Researcher: A methionine on a helix of glutamyl-tRNA amidotransferase meets both helices of this 63-residue minibinder.

The target sequence is: MLLKQTLMEDMKQAMREGNALKRDTVRTIMSEVKNFEIDNGQQDDAGVQKIVAKLVKQFQDALGDFKTAQREDLISETQTKLDILQAYLPQQMSETELQAIVAEVIAAAPAKVMGPIIGLVMKRVAGQADGGRVSTAVKAALAQN

The starting binder is: QRPLSLGEQVDRLQEAKRALQASGDDSAEVRAAIEAIDEAFDRLAEAIWESEDKEEYRRPRAQ

The predicted pose of the binder on its target:
């Protein structure tokens, strides 16, 4: 159970450093995992990541509310918590990296056809960019030519 | 009175640690007290996995 062990070590370090936002965020993950496991059995890394993804969605919704209320203090705090949560999810590819991969695939393609190119890019990004991001990037790159 | 929650225990230990650090006292006794607090943090973190009580966490809210 590697990810659960990482969460424990991160909790310990955050407490020692006095990093209250990280401490509270990691504690929230640990508590949600523990509560879920009481009802549903032990979770592997993928199960833990699913719980973290649900928390990300909840804090994104809260962030929207804080922006509407113009609470700059809560916006900043919530964004920091989101950054912490996202460190436990698979790393997402930057736009620069995605555009580089798209350009390479287009350059190597025998025909500049969107469907096959999207398929090859999806394979190259290996889940670090979703299909919407890939489709948009491929469409934009083909329109440039 | 009810037992302190894990969060309340952490907050009290952080307050004590900050007071020791702010004292300007770099004696061996103060350093040992800070180390004892850090070891207590480790035990509190471990207790989260051992607890069957659900921790309450509140989603941040606009006022």
């Amino acid at each position: 159970m590697l990810l659960k062990q990482t969460l424990m070590e991160d909790m310990k370090q955050a407490m020692r450093e006095g990093n209250a936002l990280k401490r509270d965020t990691v504690r929230t993950i640990m508590s949600e995992v523990k509560n879920f496991e009481i009802d549903n059995g032990q979770q592997d890394d993928a199960g833990v990541q699913k719980i973290v993804a649900k928390l990300v969605k909840q804090f994104q919704d809260a962030l929207g509310d804080f922006k509407t209320a113009q609470r700059e203090d809560l916006i900043s705090e919530t964004q920091t918590k989101l950054d912490i949560l996202q460190a436990y999810l698979p790393q997402q590819m930057s736009e620069t990296e995605l555009q580089a991969i798209v350009a390479e695939v287009i350059a190597a393609a025998p025909a500049k056809v969107m469907g096959p190119i999207i398929g090859l890019v999806m394979k190259r990004v290996a889940g670090q960019a979703d299909g919407g991001r890939v489709s948009t990037a491929v469409k934009a790159a083909l329109a440039q030519n | 009175q009810r037992p302190l929650s894990l969060g309340e225990q952490v907050d009290r230990l952080q307050e004590a640690k900050r007071a020791l650090q702010a004292s300007g006292d770099d004696s061996a006794e103060v350093r040992a007290a800070i180390e004892a607090i850090d070891e207590a943090f480790d035990r509190l973190a471990e207790a989260i996995w051992e607890s069957e009580d659900k921790e309450e966490y509140r989603r941040p809210r606009a006022q």

Modeller: That is the target's M15, touched by binder residues V10, F41 and A45. All structures and outcomes here are computed predictions, with nothing measured experimentally. Each round is compared with the working design, the best so far.

Researcher: Does swapping R to Q at position 59 of the binder enhance affinity over the start?

Modeller: No, predicted affinity is comparable, so the start remains the working design. This loop arginine only grazes the target. Glutamine rests against target F59, but binder P60 loses that contact, and one salt bridge forms elsewhere as another breaks. These changes may cancel out.

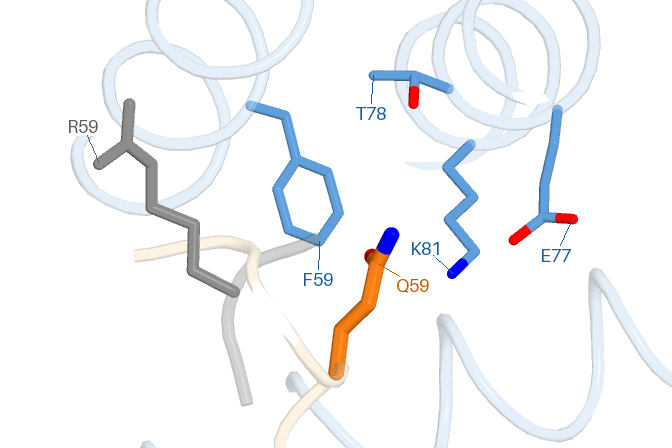
R to Q at position 59 near target F59 and E77, with the old side chain gray, the new one orange and target residues blue. Only one of the repeated predictions is pictured each time, with dashes for its possible hydrogen bonds; the text counts only contacts that most of the models share.

Researcher: Which way does D to Q at position 42 shift affinity?

Modeller: Sharply downward, the prediction says, so D42 stays. From helix 2, it lies against target K12 and forms a salt bridge with target R16. The variant has no reliable pose, but losing a negative charge beside two basic residues is a plausible cause.

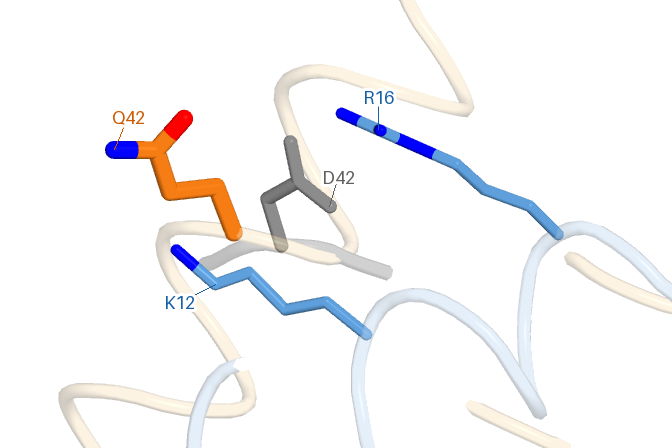
D to Q at position 42, beside target K12 and R16.

Researcher: Does binding rise after F to V at position 41?

Modeller: No, it is predicted to fall steeply, and the swap is dropped. The F41 ring on helix 2 covers target M15, and aromatic rings pair well with methionine. Valine is probably too short to replace it, though the variant cannot be placed with confidence.

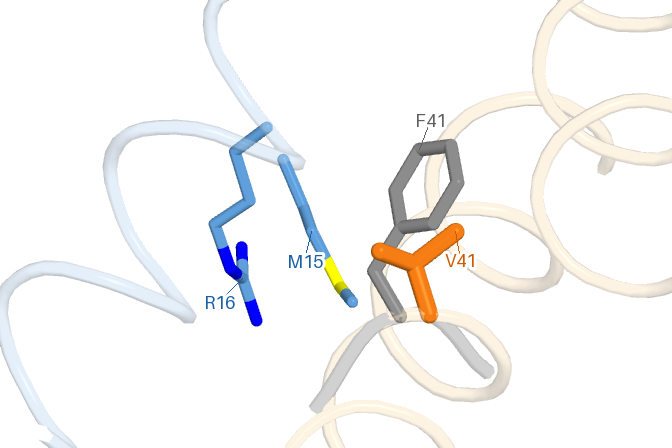
F to V at position 41, overlaid on the earlier pose with target M15 and R16.

Researcher: Imagine the only difference is F to R at position 41. How would affinity compare?

Modeller: Expected affinity is far lower, so F41 remains. No dependable pose emerges. Arginine has length, but would bring positive charge near target R16. Like valine, it lacks the broad nonpolar face that seems to suit target M15.

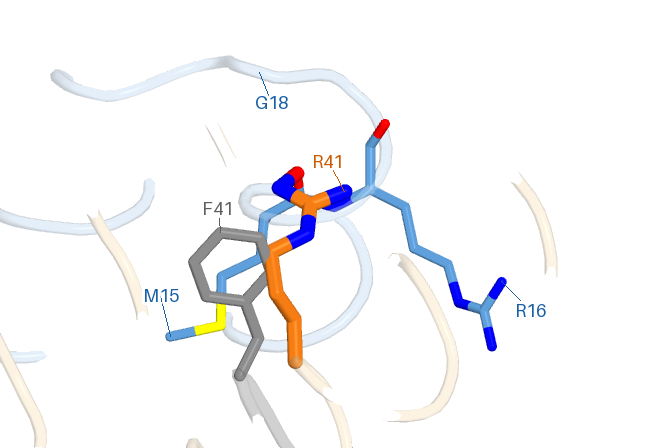
F to R at position 41, with target M15, R16 and G18.

Researcher: How would you sort E to L at position 52: stronger binder, weaker binder or no change?

Modeller: A much stronger predicted binder, and it becomes the working design. The loop glutamate only brushes target I38, whereas leucine settles against target M30 and S31, probably burying nonpolar surface that a charge suits poorly. The pose shifts too: binder I48 gains target M11, while binder W49 and K54 give up some contacts.

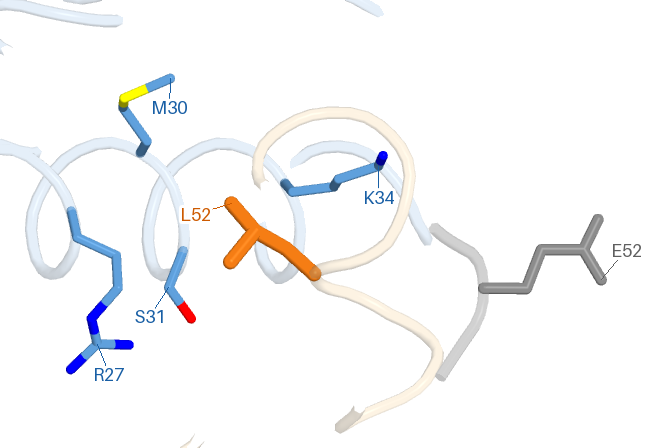
E to L at position 52, with target R27, M30, S31 and K34.

Researcher: Would Q to T at position 14, together with D to P at position 53, help or hurt?

Modeller: They are predicted to help, and both carry forward. On helix 1, threonine loses glutamine's hydrogen bond to the backbone of target M15 and hardly reaches target G18. In the loop, proline lies against target N35 and I38, where aspartate made little contact. Proline may also stiffen the loop, but the pose shifts and neither swap can take sole credit.

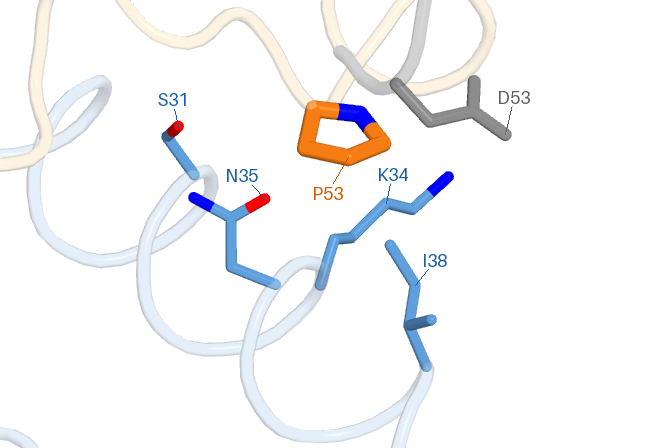
D to P at position 53, with target K34, N35 and I38.

Researcher: Does D to W at position 42 enhance affinity over the working design?

Modeller: No, computed affinity is greatly diminished, and D42 is kept. There is no trustworthy pose to inspect, but tryptophan cannot form the salt bridge to target R16, a shortcoming it shares with glutamine.

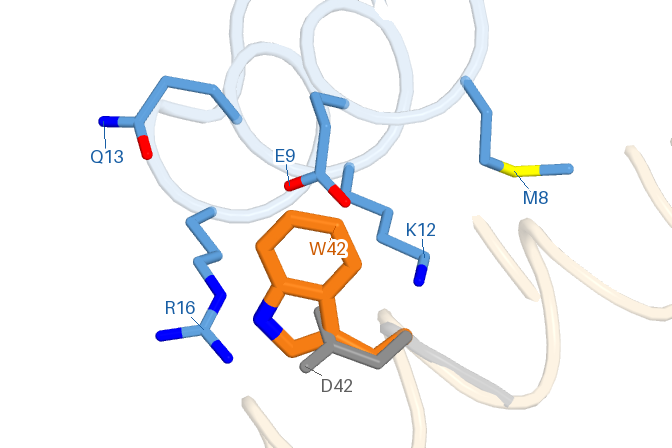
D to W at position 42, overlaid on the earlier pose near target K12 and R16.

Researcher: Predict the direction for I to R at position 48.

Modeller: Downward, with a large drop expected, so I48 stays. This helix 2 residue sits against target M11 and R27. The variant's placement is uncertain, but arginine would presumably spoil the nonpolar contact with the first and repel the second.

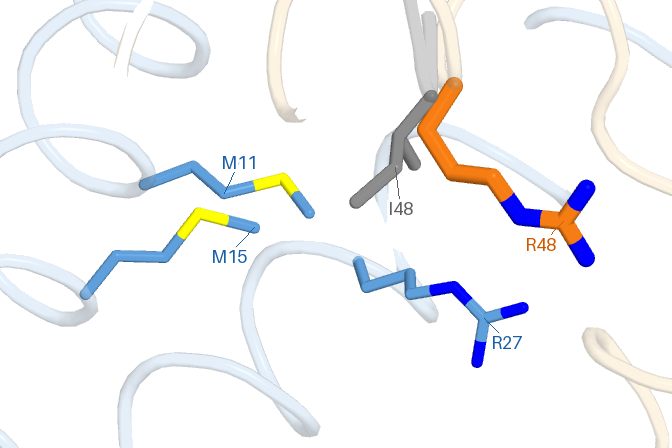
I to R at position 48, with target M11, M15 and R27.

Researcher: Determine whether binding rises after E to D at position 55.

Modeller: Yes, predicted binding rises, and D55 joins the working design. Neither loop residue touches the target steadily, so direct contact does not explain it. Binder Y57, however, gains hydrogen bonds to target R23 and D24, suggesting that the shorter side chain lets the loop settle differently.

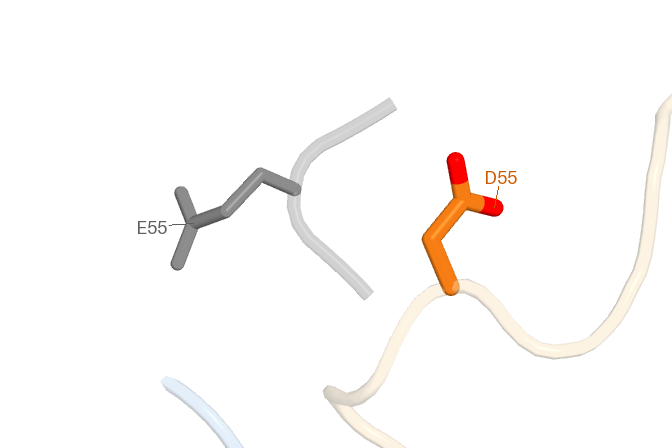
E to D at position 55, with no target residue close enough to draw.

Researcher: Suppose only A to I at position 45 is introduced. How does affinity compare?

Modeller: It is modelled as far lower, and alanine is retained. A45 on helix 2 tucks against target K12 and M15. A branched side chain probably cannot fit there, though no reliable pose confirms a clash.

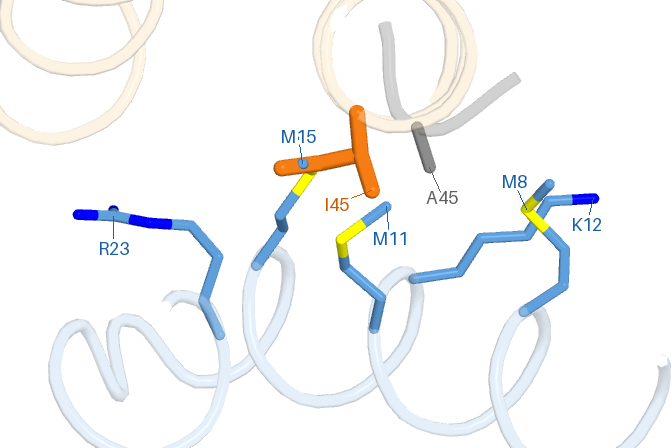
A to I at position 45, overlaid on the earlier pose with target M11, K12 and M15.

Researcher: Is L to Q at position 52 stronger, weaker or unchanged?

Modeller: Weaker by prediction, so L52 stays. Leucine contacts target R27, M30 and S31, while glutamine merely skims target I38. The pose moves, and although binder P53 gains target K34, binder Y57 loses its hydrogen bonds. Since glutamate also trails leucine, removing the charge seems insufficient without nonpolar packing.

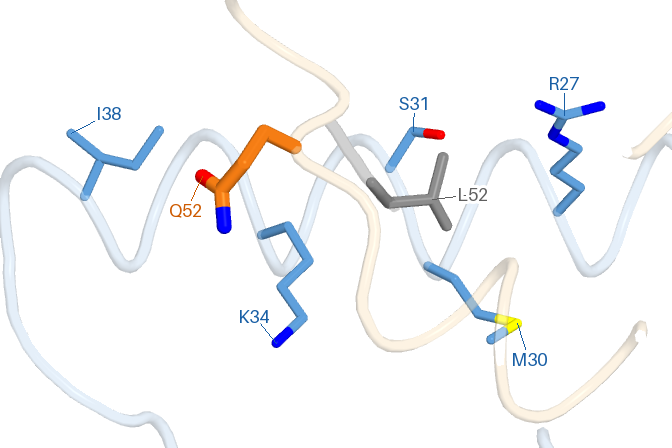
L to Q at position 52, with target R27, M30, S31 and I38.

Researcher: Would D to Y at position 42 plus L to Y at position 52 help or hurt?

Modeller: They are expected to hurt badly, and neither is kept. The variant has no convincing pose. It removes both the acid facing target R16 and the leucine on target M30. Other swaps at 42 are very costly alone, so this says little about tyrosine at 52.

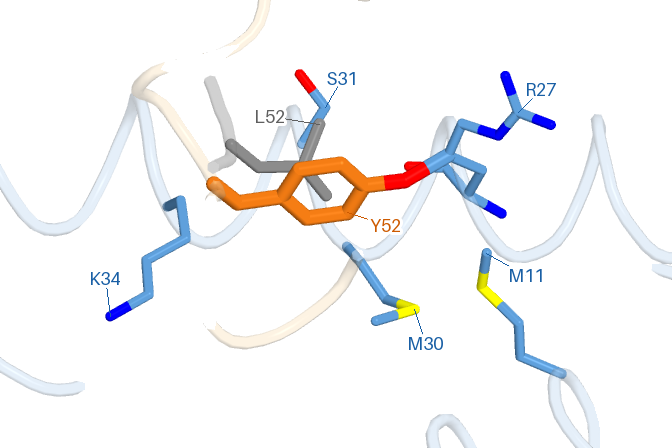
L to Y at position 52, with target R27, M30 and S31.

Researcher: Is affinity enhanced by A to Y at position 45?

Modeller: No, predicted affinity is much diminished, so A45 remains. As with isoleucine, the binder cannot be placed reliably. Two differently shaped large residues faring alike suggests there is little room against target K12 and M15.

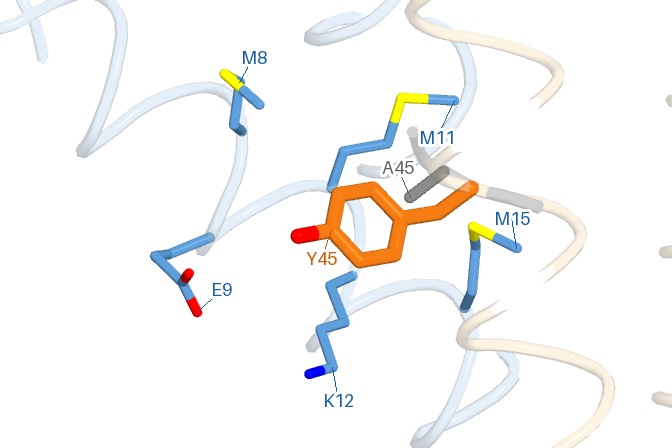
A to Y at position 45, with target M8, K12 and M15.

Researcher: In which direction does E to Q at position 39 move affinity?

Modeller: Neither; computed affinity is about the same, and the working design keeps E39. Both side chains on helix 2 scarcely reach target R16, so this charge seems to matter little. Binder L52 gains a backbone hydrogen bond to target K34 without evident benefit.

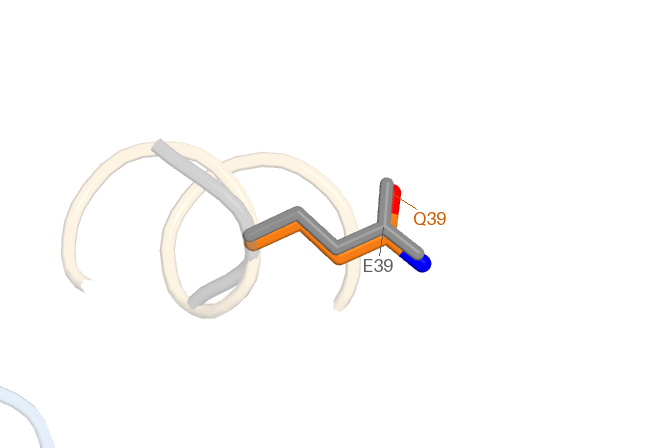
E to Q at position 39, with no target residue near enough to show.

Researcher: Does binding rise with L to F at position 44 and E to L at position 46?

Modeller: No, modelled binding falls, and both helix 2 swaps are left behind. Phenylalanine leans on target M15, which leucine hardly reached. At 46, leucine keeps target M8 but loses the packing and salt bridge with target K12. That loss may outweigh the gain, though the swaps are not separated.

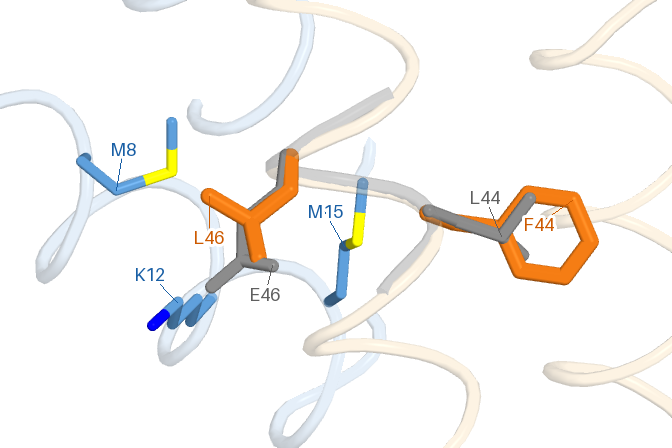
L to F at position 44 and E to L at position 46, with target M8, K12 and M15.

Researcher: Picture V to Q at position 10 alongside D to Q at position 42. How would affinity compare?

Modeller: Far lower in the prediction, so neither carries forward. V10 on helix 1 nestles against target M15 and R23, where a polar group may fit poorly. But the pose is unresolved, and the swap at 42 was very damaging alone, so the effect at 10 is unknown.

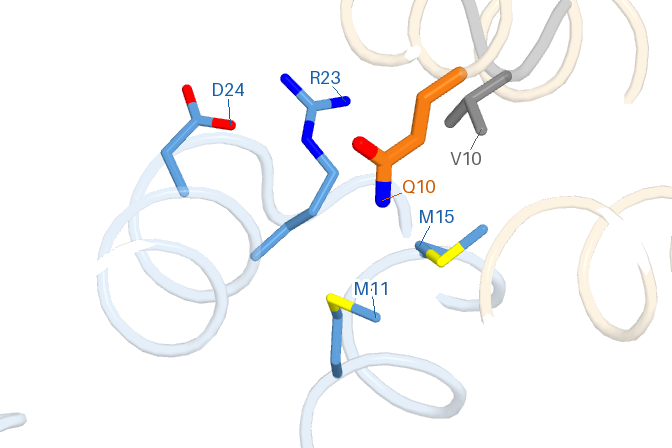
V to Q at position 10, with target M15 and R23.

Researcher: Sort F to L at position 41 with P to D at position 53: stronger, weaker or no change?

Modeller: A far weaker predicted binder, so the working design stands. Leucine keeps target M15 but loses target R16, and aspartate gives up proline's contacts with target N35 and I38. The pose shifts, and binder E46 leaves target M8. Thinner packing at both positions may contribute, in unknown shares.

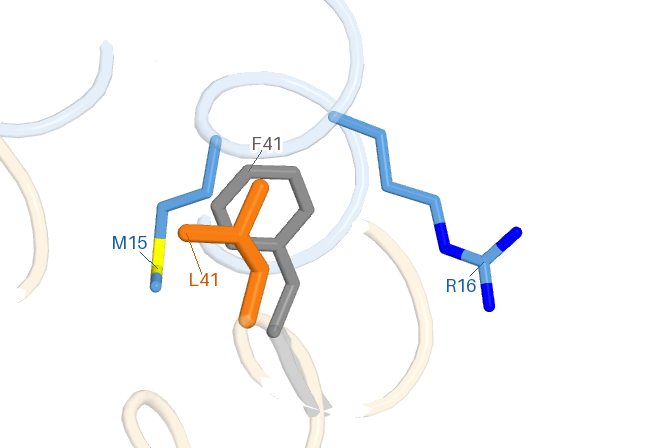
F to L at position 41, with target M15 and R16.

Researcher: Which design comes out best overall?

Modeller: The one carrying T14, L52, P53 and D55. It is predicted to bind far better than the start, with a confidently modelled interface.

Its sequence is: QRPLSLGEQVDRLTEAKRALQASGDDSAEVRAAIEAIDEAFDRLAEAIWESLPKDEYRRPRAQ

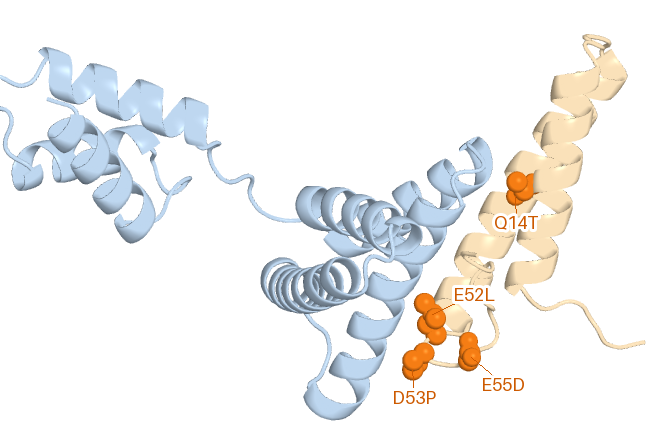
The whole final complex, with the target pale blue, the binder pale orange and side chains that differ from the start as orange spheres.

Researcher: So what does this target want from a binder?

Modeller: The predictions favor nonpolar cover for its methionines and acids for the basic residues beside them. On helix 2, that means an aromatic ring at 41 and a small alanine at 45 against target M15, and isoleucine at 48 against target M11. It also means aspartate at 42 for target R16 and probably glutamate at 46 for target K12. Binder V10, D11 and W49 line the interface too, though none is varied alone.

In the loop, they favor leucine at 52 on target M30, and aspartate at 55, perhaps for positioning binder Y57. Proline at 53 is favored together with threonine at 14. They disfavor losing the acid at 42, adding bulk at 45, shrinking 41, placing arginine at 41 or 48, and putting glutamate or glutamine at 52.